Side-chain swaps in a minibinder against an ABC transporter ATP-binding protein

How does a small helical protein fit a surface where greasy side chains, charged groups and exposed backbone lie side by side? Covering hydrocarbon is usually favorable, but every polar group pulled away from water needs a new partner. That is the problem posed by this site on the branched-chain amino acid ABC transporter ATP-binding protein.

Target sequence: MLEVKNINVAYGKIQVIWDLSLNIGNEVVGIFGPNGAGKTTLINAIVGIVKARSGQITFDGQPIHNLDTHRIARDGIVVVPQNRELFPAMTVKENLRLGASYIPHARGHMEESLEYVYSLFPILKEREKQLAGTMSGGQQRMLVIGRALMSRPKMLILDEPSLGLQPSLVTELFQKLKEIKESGMVILLAEQNVRQGLKVIDRGYVMENGRIALEGSIEQLSKDENIRRAYLGV

Starting binder, 83 residues in three helices: MSEIDKVKAKIARLMVRLYTLPMNIPLYFRDPESAEGQGLLYFAKKYFGGKSVEELVELRKESKKQIEEAFKRLQELEKEAAQ

The predicted pose of the binder on its target:
Amino acid sequence: MLEVKNINVAYGKIQVIWDLSLNIGNEVVGIFGPNGAGKTTLINAIVGIVKARSGQITFDGQPIHNLDTHRIARDGIVVVPQNRELFPAMTVKENLRLGASYIPHARGHMEESLEYVYSLFPILKEREKQLAGTMSGGQQRMLVIGRALMSRPKMLILDEPSLGLQPSLVTELFQKLKEIKESGMVILLAEQNVRQGLKVIDRGYVMENGRIALEGSIEQLSKDENIRRAYLGV
Amino acid sequence: MSEIDKVKAKIARLMVRLYTLPMNIPLYFRDPESAEGQGLLYFAKKYFGGKSVEELVELRKESKKQIEEAFKRLQELEKEAAQ
């Protein structure tokens, strides 16, 4: 599905990503690492916000590393960024409909997509007429994910979706991500919460200082002594 | 190109701008000393013509407002077309 081959990414003179390679099949892949490891910059390069200085990125066998952001979005790669990019003066339902409104392949499936999102997040249906700005932070996080799903992505990228949530809401969020995975969605999950991420992903990468430090299956990541000490409290 | 199509194109353009702004600004505030944090601030300033952090925050707010207004206009046009 996605192939990242030996990319180097910088902002001006400040290089952040160093000779990085990874791939994503029809699966859920985790990217773990601390704040500042380069996870957001990797996502920016994949979706065309910044151009890699070297290397290649391909999606479904086609080069995307030179495409602009809106073309990549039309090809079906959708990002849920760290912050809550909601429209507070619009209702929950209006926020959701907006997600499909400007994406040609999603517009013809608006009601089907809405039905799916409401089945996944029943609170959004209960509160569909409520202004998004009056929702709780956890509910707003679920709304942003629901809006992204309205675009009917081929690949969903989640940039630290659990950041700033209470523990009970983090558990609920990851349960919903597991449901999205079970529907067959291809997901790239960037997270610091390794313990919860391991419950959802098929395999993962650990990033440090703009490089891949480790890659492996859930079993390999769970057994790695450095990961256990750094992220799992053992 | 219909007025409906023009409004949809405007929304698409503004959504791209909005995604660019949010992904860069909040991360800088969380980790301003890292290479990534400094890089994201540099990118935001260069991409938007050297604006300050405060100006970028205001541009983000204005972009959201423009999208809300455009979506309201789209709903109005769609109601008129259905009549």
């Amino acid at each position: 599905m996605l192939e990242v081959k030996n990319i180097n990414v910088a902002y001006g003179k400040i290089q952040v990503i160093w000779d990085l390679s990874l791939n994503i099949g029809n699966e859920v892949v985790g990217i773990f690492g601390p704040n500042g490891a380069g996870k957001t910059t990797l996502i920016n390069a994949i979706v065309g916000i910044v151009k890699a200085r070297s290397g290649q990125i391909t999606f479904d066998g086609q080069p995307i590393h030179n495409l602009d952001t809106h073309r990549i979005a039309r090809d079906g790669i959708v990002v849920v960024p760290q912050n809550r990019e909601l429209f507070p003066a619009m209702t929950v339902k209006e926020n959701l409909r907006l997600g499909a409104s400007y994406i040609p392949h999603a517009r013809g499936h608006m009601e089907e997509s809405l039905e799916y999102v409401y089945s996944l997040f029943p609170i959004l249906k209960e509160r569909e007429k409520q202004l998004a700005g009056t929702m709780s932070g956890g509910q707003q996080r679920m709304l942003v994910i629901g809006r992204a799903l309205m675009s009917r992505p081929k690949m969903l990228i989640l940039d630290e979706p659990s950041l700033g949530l209470q523990p009970s809401l983090v558990t609920e969020l990851f349960q919903k991500l597991k449901e999205i995975k079970e529907s067959g969605m291809v997901i790239l999950l960037a997270e610091q919460n390794v313990r919860q991420g391991l419950k959802v992903i098929d395999r993962g990468y650990v990033m440090e200082n703009g490089r891949i430090a480790l890659e492996g299956s859930i079993e390999q990541l769970s057994k790695d002594e450095n990961i256990r000490r750094a992220y799992l409290g053992v | 190109m219909s007025e409906i199509d023009k409004v949809k194109a405007k929304i698409a353009r503004l959504m791209v701008r909005l995604y660019t702004l949010p992904m860069n600004i909040p991360l800088y505030f969380r980790d301003p000393e890292s290479a990534e944090g400094q890089g994201l601030l540099y990118f935001a300033k260069k991409y938007f013509g050297g604006k300050s952090v405060e100006e970028l925050v205001e541009l983000r707010k204005e972009s959201k407002k423009q999208i809300e207004e455009a979506f309201k206009r789209l709903q109005e046009l769609e109601k008129e077309a259905a009549q």

Nothing here comes from a binding experiment, as structures and outcomes alike are computed. Each round makes one or more swaps in the template, the best binder so far.

1. What does Leu40Ala do in helix 2? Prediction: the ranking hardly moves, and the template stays. The leucine rests against target Tyr11, which alanine scarcely reaches, so this contact appears to contribute little.

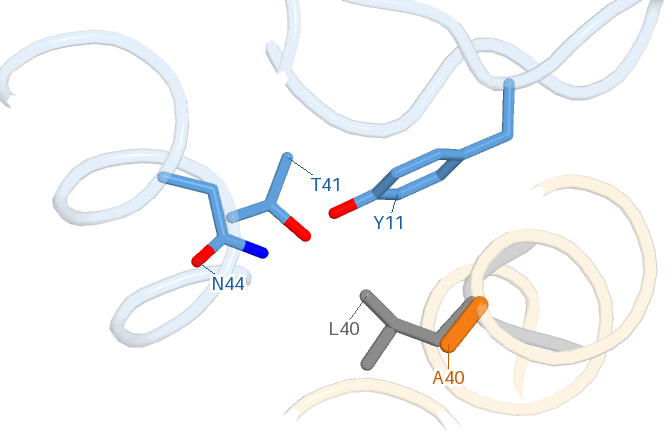
Leu40Ala with target Tyr11, Thr41 and Asn44, showing the old side chain in gray, the new one in orange and target residues in blue. These views use one predicted model apiece and draw its polar contacts as dashes; a bond that most other predictions lack is treated as absent in the text.

2. How does Ile11Leu fare in helix 1? Prediction: it ranks about level and is not kept. Moving the branch point shifts the side chain from target Tyr102 to target Leu98, plausibly trading one hydrophobic contact for a similar one.

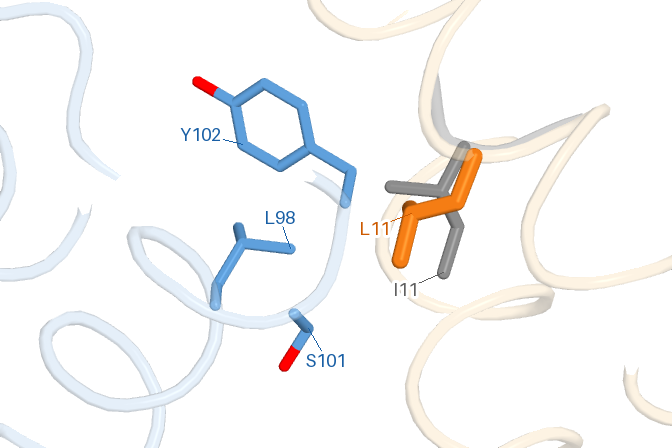
Ile11Leu with target Leu98, Ser101 and Tyr102.

3. What follows from Arg30Gly in helix 1? Prediction: the design ranks worse, so arginine stays. Arginine forms a salt bridge with target Glu160, hydrogen-bonds to target Asn35 and Gln82, and lies against target Leu163. Glycine only brushes Asn35. The cost could come from those lost contacts or from glycine's tendency to loosen a helix.

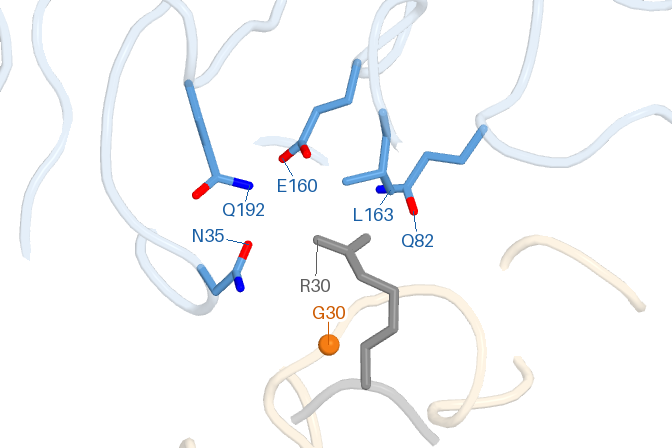
Arg30Gly with target Asn35, Gln82, Glu160 and Leu163.

4. What about Thr20Ile, also in helix 1? Prediction: it outperforms in silico and becomes the template. Threonine grazes target Ile49, whereas isoleucine settles against it, and binder Lys8 also gains contact with target Tyr102. Exchanging a hydroxyl for more hydrocarbon probably suits the nonpolar neighbor.

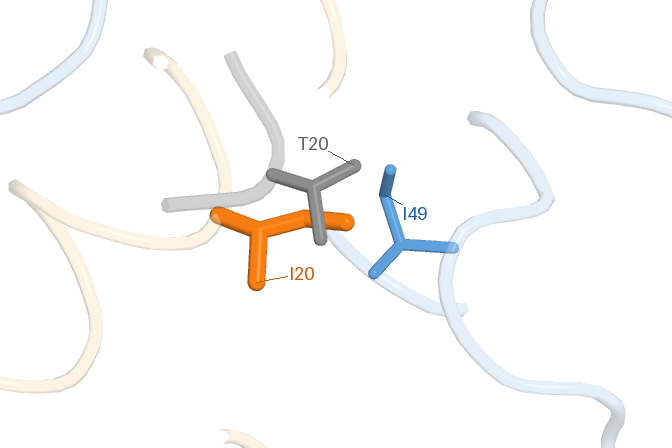
Thr20Ile with target Ile49.

5. Does Ile20Leu change the picture? Prediction: the two rank alike, and isoleucine remains. Both isomers lean on target Ile49, which suggests that hydrophobic character matters more here than exact branching.

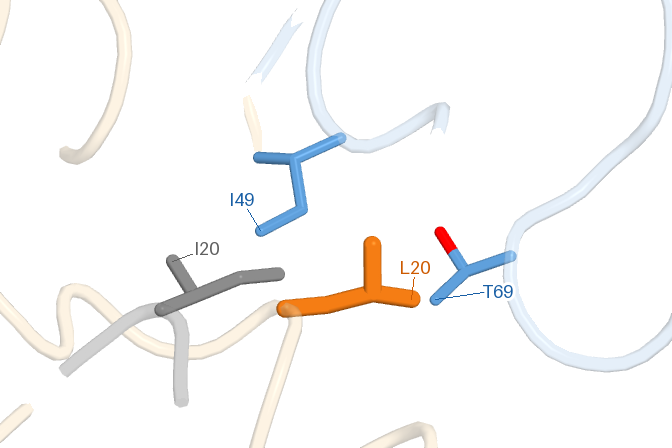
Ile20Leu with target Ile49 and Thr69.

6. What happens with Leu27Asn in helix 1? Prediction: computed affinity increases, and the swap is carried forward. Leucine covers target Thr40, which asparagine hardly meets. Nearby, however, binder Asn24 gains a hydrogen bond to target Asn44, and binder Met23 closes against target Ile43. Binder Tyr19 loses target Pro81, and binder Glu78 loses its salt bridge to target Arg107. A smaller, polar residue may let the helix seat better along this polar stretch.

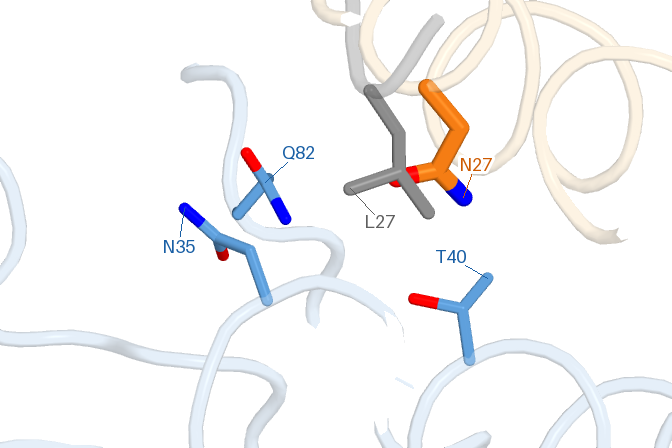
Leu27Asn with target Asn35, Thr40 and Gln82.

7. How does helix 3 take Glu68Leu + Leu74Lys? Prediction: the pair ranks far worse and is dropped. Leucine at 68 still meets target Ala89 and Met90, but gives up glutamate's contact with target Phe87 and its hydrogen bond to the Ala89 backbone. Position 74 only skims target Ser101 either way. Binder Ile11 also loses target Leu98 and Tyr102, and binder Lys64 its bond to the target Leu86 backbone. Unpartnered backbone groups are a plausible cost, though neither swap can be blamed alone.

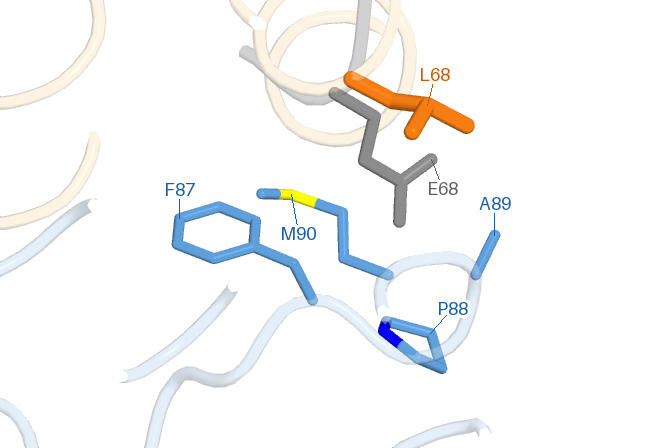
Glu68Leu with target Phe87, Pro88, Ala89 and Met90.

8. Where does Val16Ala + Leu18Tyr, in helix 1, land? Prediction: about even with the template, which stands. Position 16 moves from target Thr69 to His70, while position 18 exchanges nonpolar contact with target Phe87 for a hydrogen bond to target Glu85. The changes may offset each other, or each may matter little.

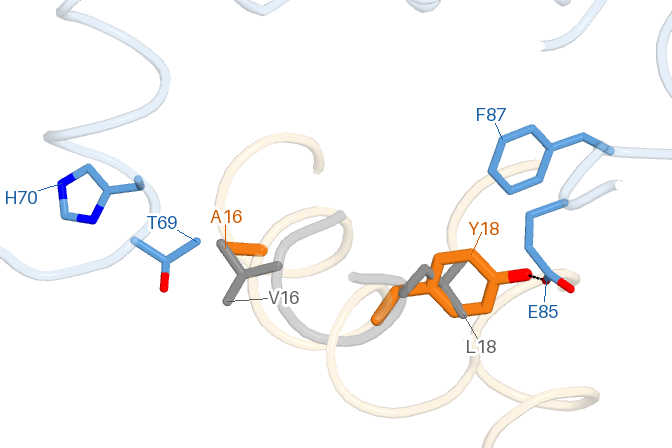
Val16Ala + Leu18Tyr with target Thr69, His70, Glu85 and Phe87.

9. What does Pro22Ser do within helix 1? Prediction: it ranks better and joins the template. Proline simply rests against target Glu85. Serine keeps that contact, hydrogen-bonds to the same residue, reaches target Pro81 and bonds through its backbone to target Asn83. The gain could reflect these contacts or relief from proline, which lacks the amide hydrogen a regular helix uses.

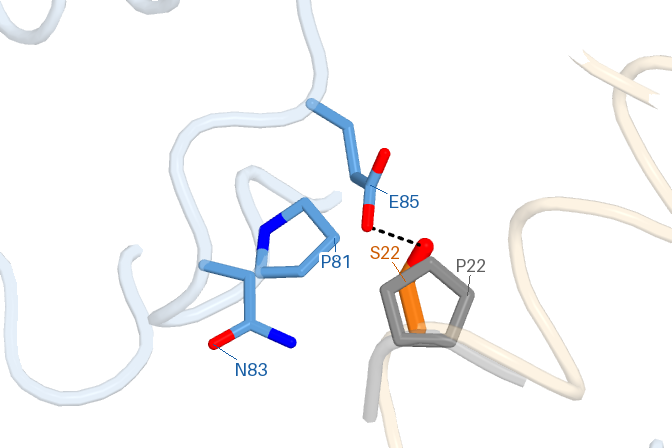
Pro22Ser with target Pro81, Asn83 and Glu85.

10. And Lys8Ile, early in helix 1? Prediction: modelled affinity is essentially unchanged, so lysine stays. Both side chains lie against target Tyr102 and Arg107. Isoleucine removes a positive charge close to that arginine, but the repulsion seems mild, perhaps because water screens it.

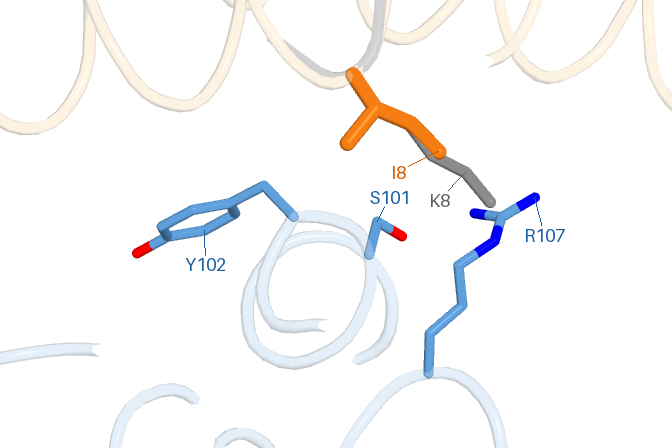
Lys8Ile with target Ser101, Tyr102 and Arg107.

11. What comes of Ser22Phe + Arg60Glu, in helices 1 and 3? Prediction: the ranking holds, and neither is adopted. Phenylalanine still touches target Pro81 and Glu85 but lacks serine's hydrogen bonds, and glutamate at 60 forfeits arginine's salt bridge to Glu85. Those bonds look dispensable, unless the ring compensates. Escaping proline may therefore be what counts at position 22.

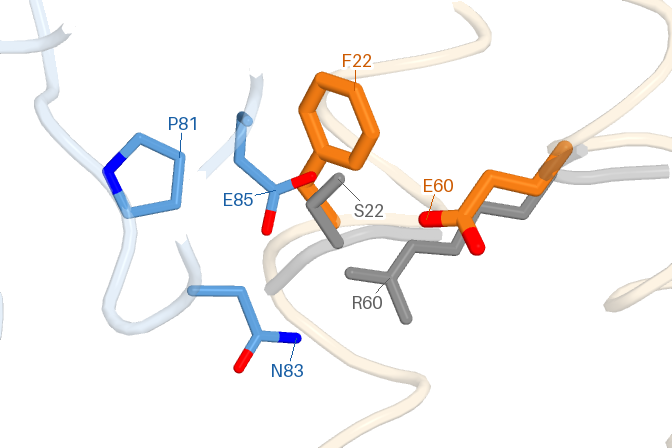
Ser22Phe + Arg60Glu with target Pro81, Asn83 and Glu85.

12. How does Ala35Trp + Phe71Thr, in helices 2 and 3, compare? Prediction: it underperforms in silico by a wide margin and is discarded. Tryptophan presses on target Ile14, Val16 and Asn209, which alanine hardly reaches. Meanwhile, the phenylalanine spanning target Met90, Glu94, Arg97 and Leu98 gives way to a threonine that retains only Met90. Lost hydrophobic cover is a reasonable suspect, but the bulky tryptophan could also be responsible.

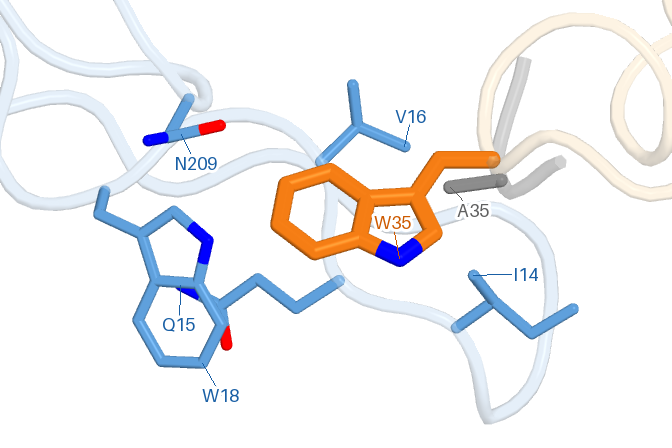
Ala35Trp with target Ile14, Val16 and Asn209.

13. What is the effect of Lys64Ala + Phe71Ile in helix 3? Prediction: expected affinity decreases sharply, and the template is retained. Lysine makes a salt bridge to target Glu85, bonds to the target Leu86 backbone and lies along target Phe87; alanine keeps just a faint touch on Phe87. Isoleucine at 71 holds target Met90 and Leu98 but loses Glu94 and Arg97. This round alone cannot divide the cost between the swaps.

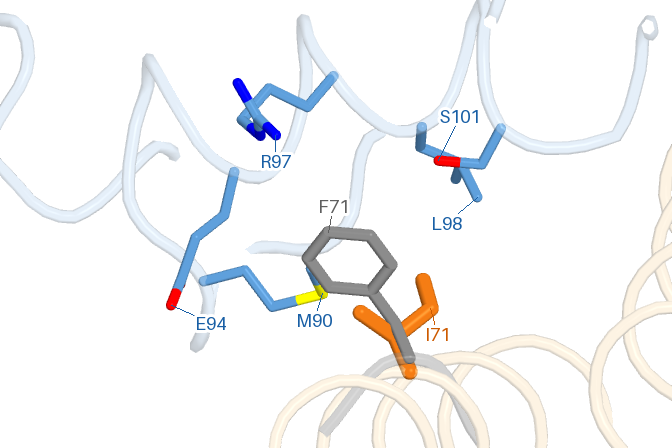
Phe71Ile with target Met90, Glu94, Arg97 and Leu98.

14. What about Ile20Met in helix 1? Prediction: it ranks much the same and is set aside. Methionine also covers target Ile49, again suggesting that several hydrophobic shapes serve. Binder Tyr19 loses contact with target Val47, Ile49 and Val79 without an evident net penalty.

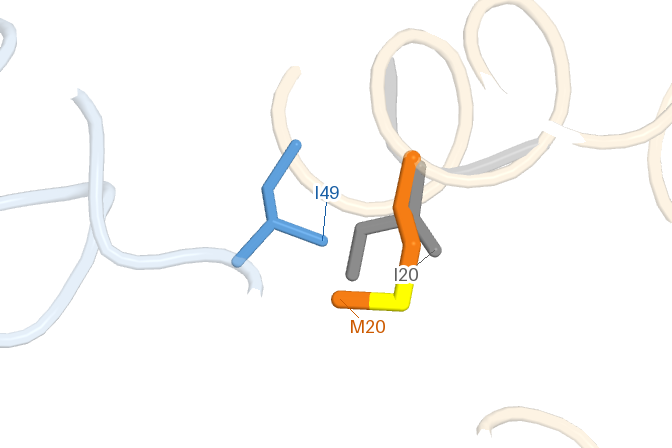
Ile20Met with target Ile49.

15. How does Tyr19Leu + Phe43Leu fare, in helices 1 and 2? Prediction: the pair outperforms in silico, and both enter the template. Position 19 keeps target Ile49, Val79 and Pro81 while releasing Val47. Position 43 keeps target Tyr11 and Ile49 while releasing Val50. Binder Asn27 now meets target Thr40, and binder Tyr47 hydrogen-bonds to the target Gly48 backbone. Smaller side chains may allow a closer fit, although neither swap earns the credit alone.

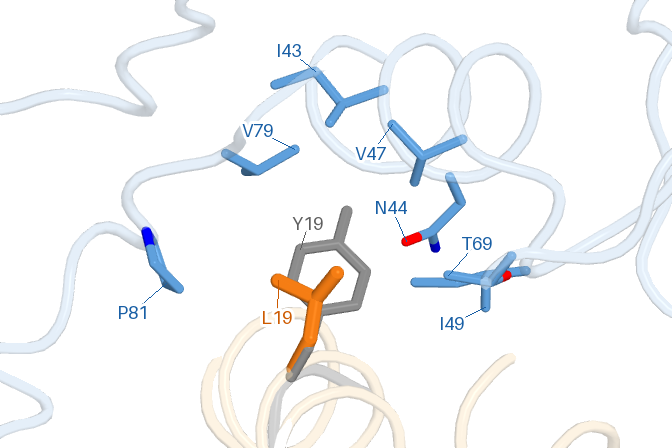
Tyr19Leu with target Val47, Ile49, Val79 and Pro81.

16. What does Arg30Thr do in helix 1? Prediction: it roughly ties with the template, which keeps arginine. Here arginine touches target Asn35 and bonds to target Gln82, while threonine merely grazes Asn35. Glycine's earlier penalty may thus reflect backbone flexibility, or loss of the salt bridge to target Glu160, which this template already lacks.

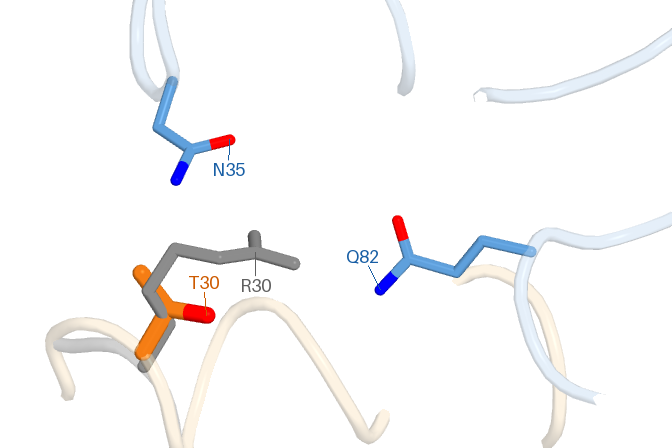
Arg30Thr with target Asn35 and Gln82.

17. What does Phe71Ile do by itself in helix 3? Prediction: computed affinity stays about the same, and phenylalanine is retained. Isoleucine again keeps target Met90 and Leu98 and loses Glu94 and Arg97. That points to Lys64Ala as the likely main cost in round 13, although the template has changed since then.

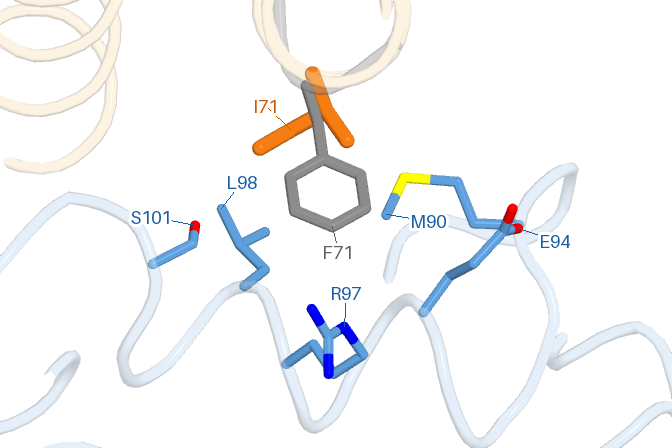
Phe71Ile with target Met90, Glu94, Arg97 and Leu98.

The best design overall is the template from round 15, carrying Tyr19Leu + Thr20Ile + Pro22Ser + Leu27Asn + Phe43Leu. It ranks far better than the start, and its interface is predicted with confidence.

Final sequence: MSEIDKVKAKIARLMVRLLILSMNIPNYFRDPESAEGQGLLYLAKKYFGGKSVEELVELRKESKKQIEEAFKRLQELEKEAAQ

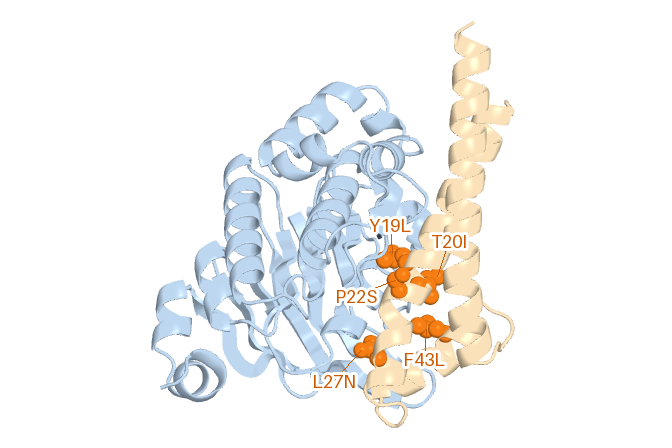
The whole final complex, with the target in pale blue, the binder in pale orange and side chains that differ from the start as orange spheres.

So what does this target want from a binder? Around target Ile49, the predictions favor medium-sized hydrophobic side chains: isoleucine, leucine or methionine at binder position 20, and leucines, tested only together, at 19 and 43. Beside target Thr40 they prefer asparagine to leucine at binder position 27. Beside target Glu85 they prefer serine to proline at binder position 22.

Along the target stretch from Glu85 to Leu98, the predictions favor keeping binder Lys64 and Glu68, which bond to the target backbone, and a sizeable hydrophobic residue at binder position 71. That advice rests largely on paired swaps. The changes to avoid are glycine at binder position 30 and the combinations that strip those helix 3 contacts, while binder positions 8, 11 and 40 appear to tolerate the swaps tried.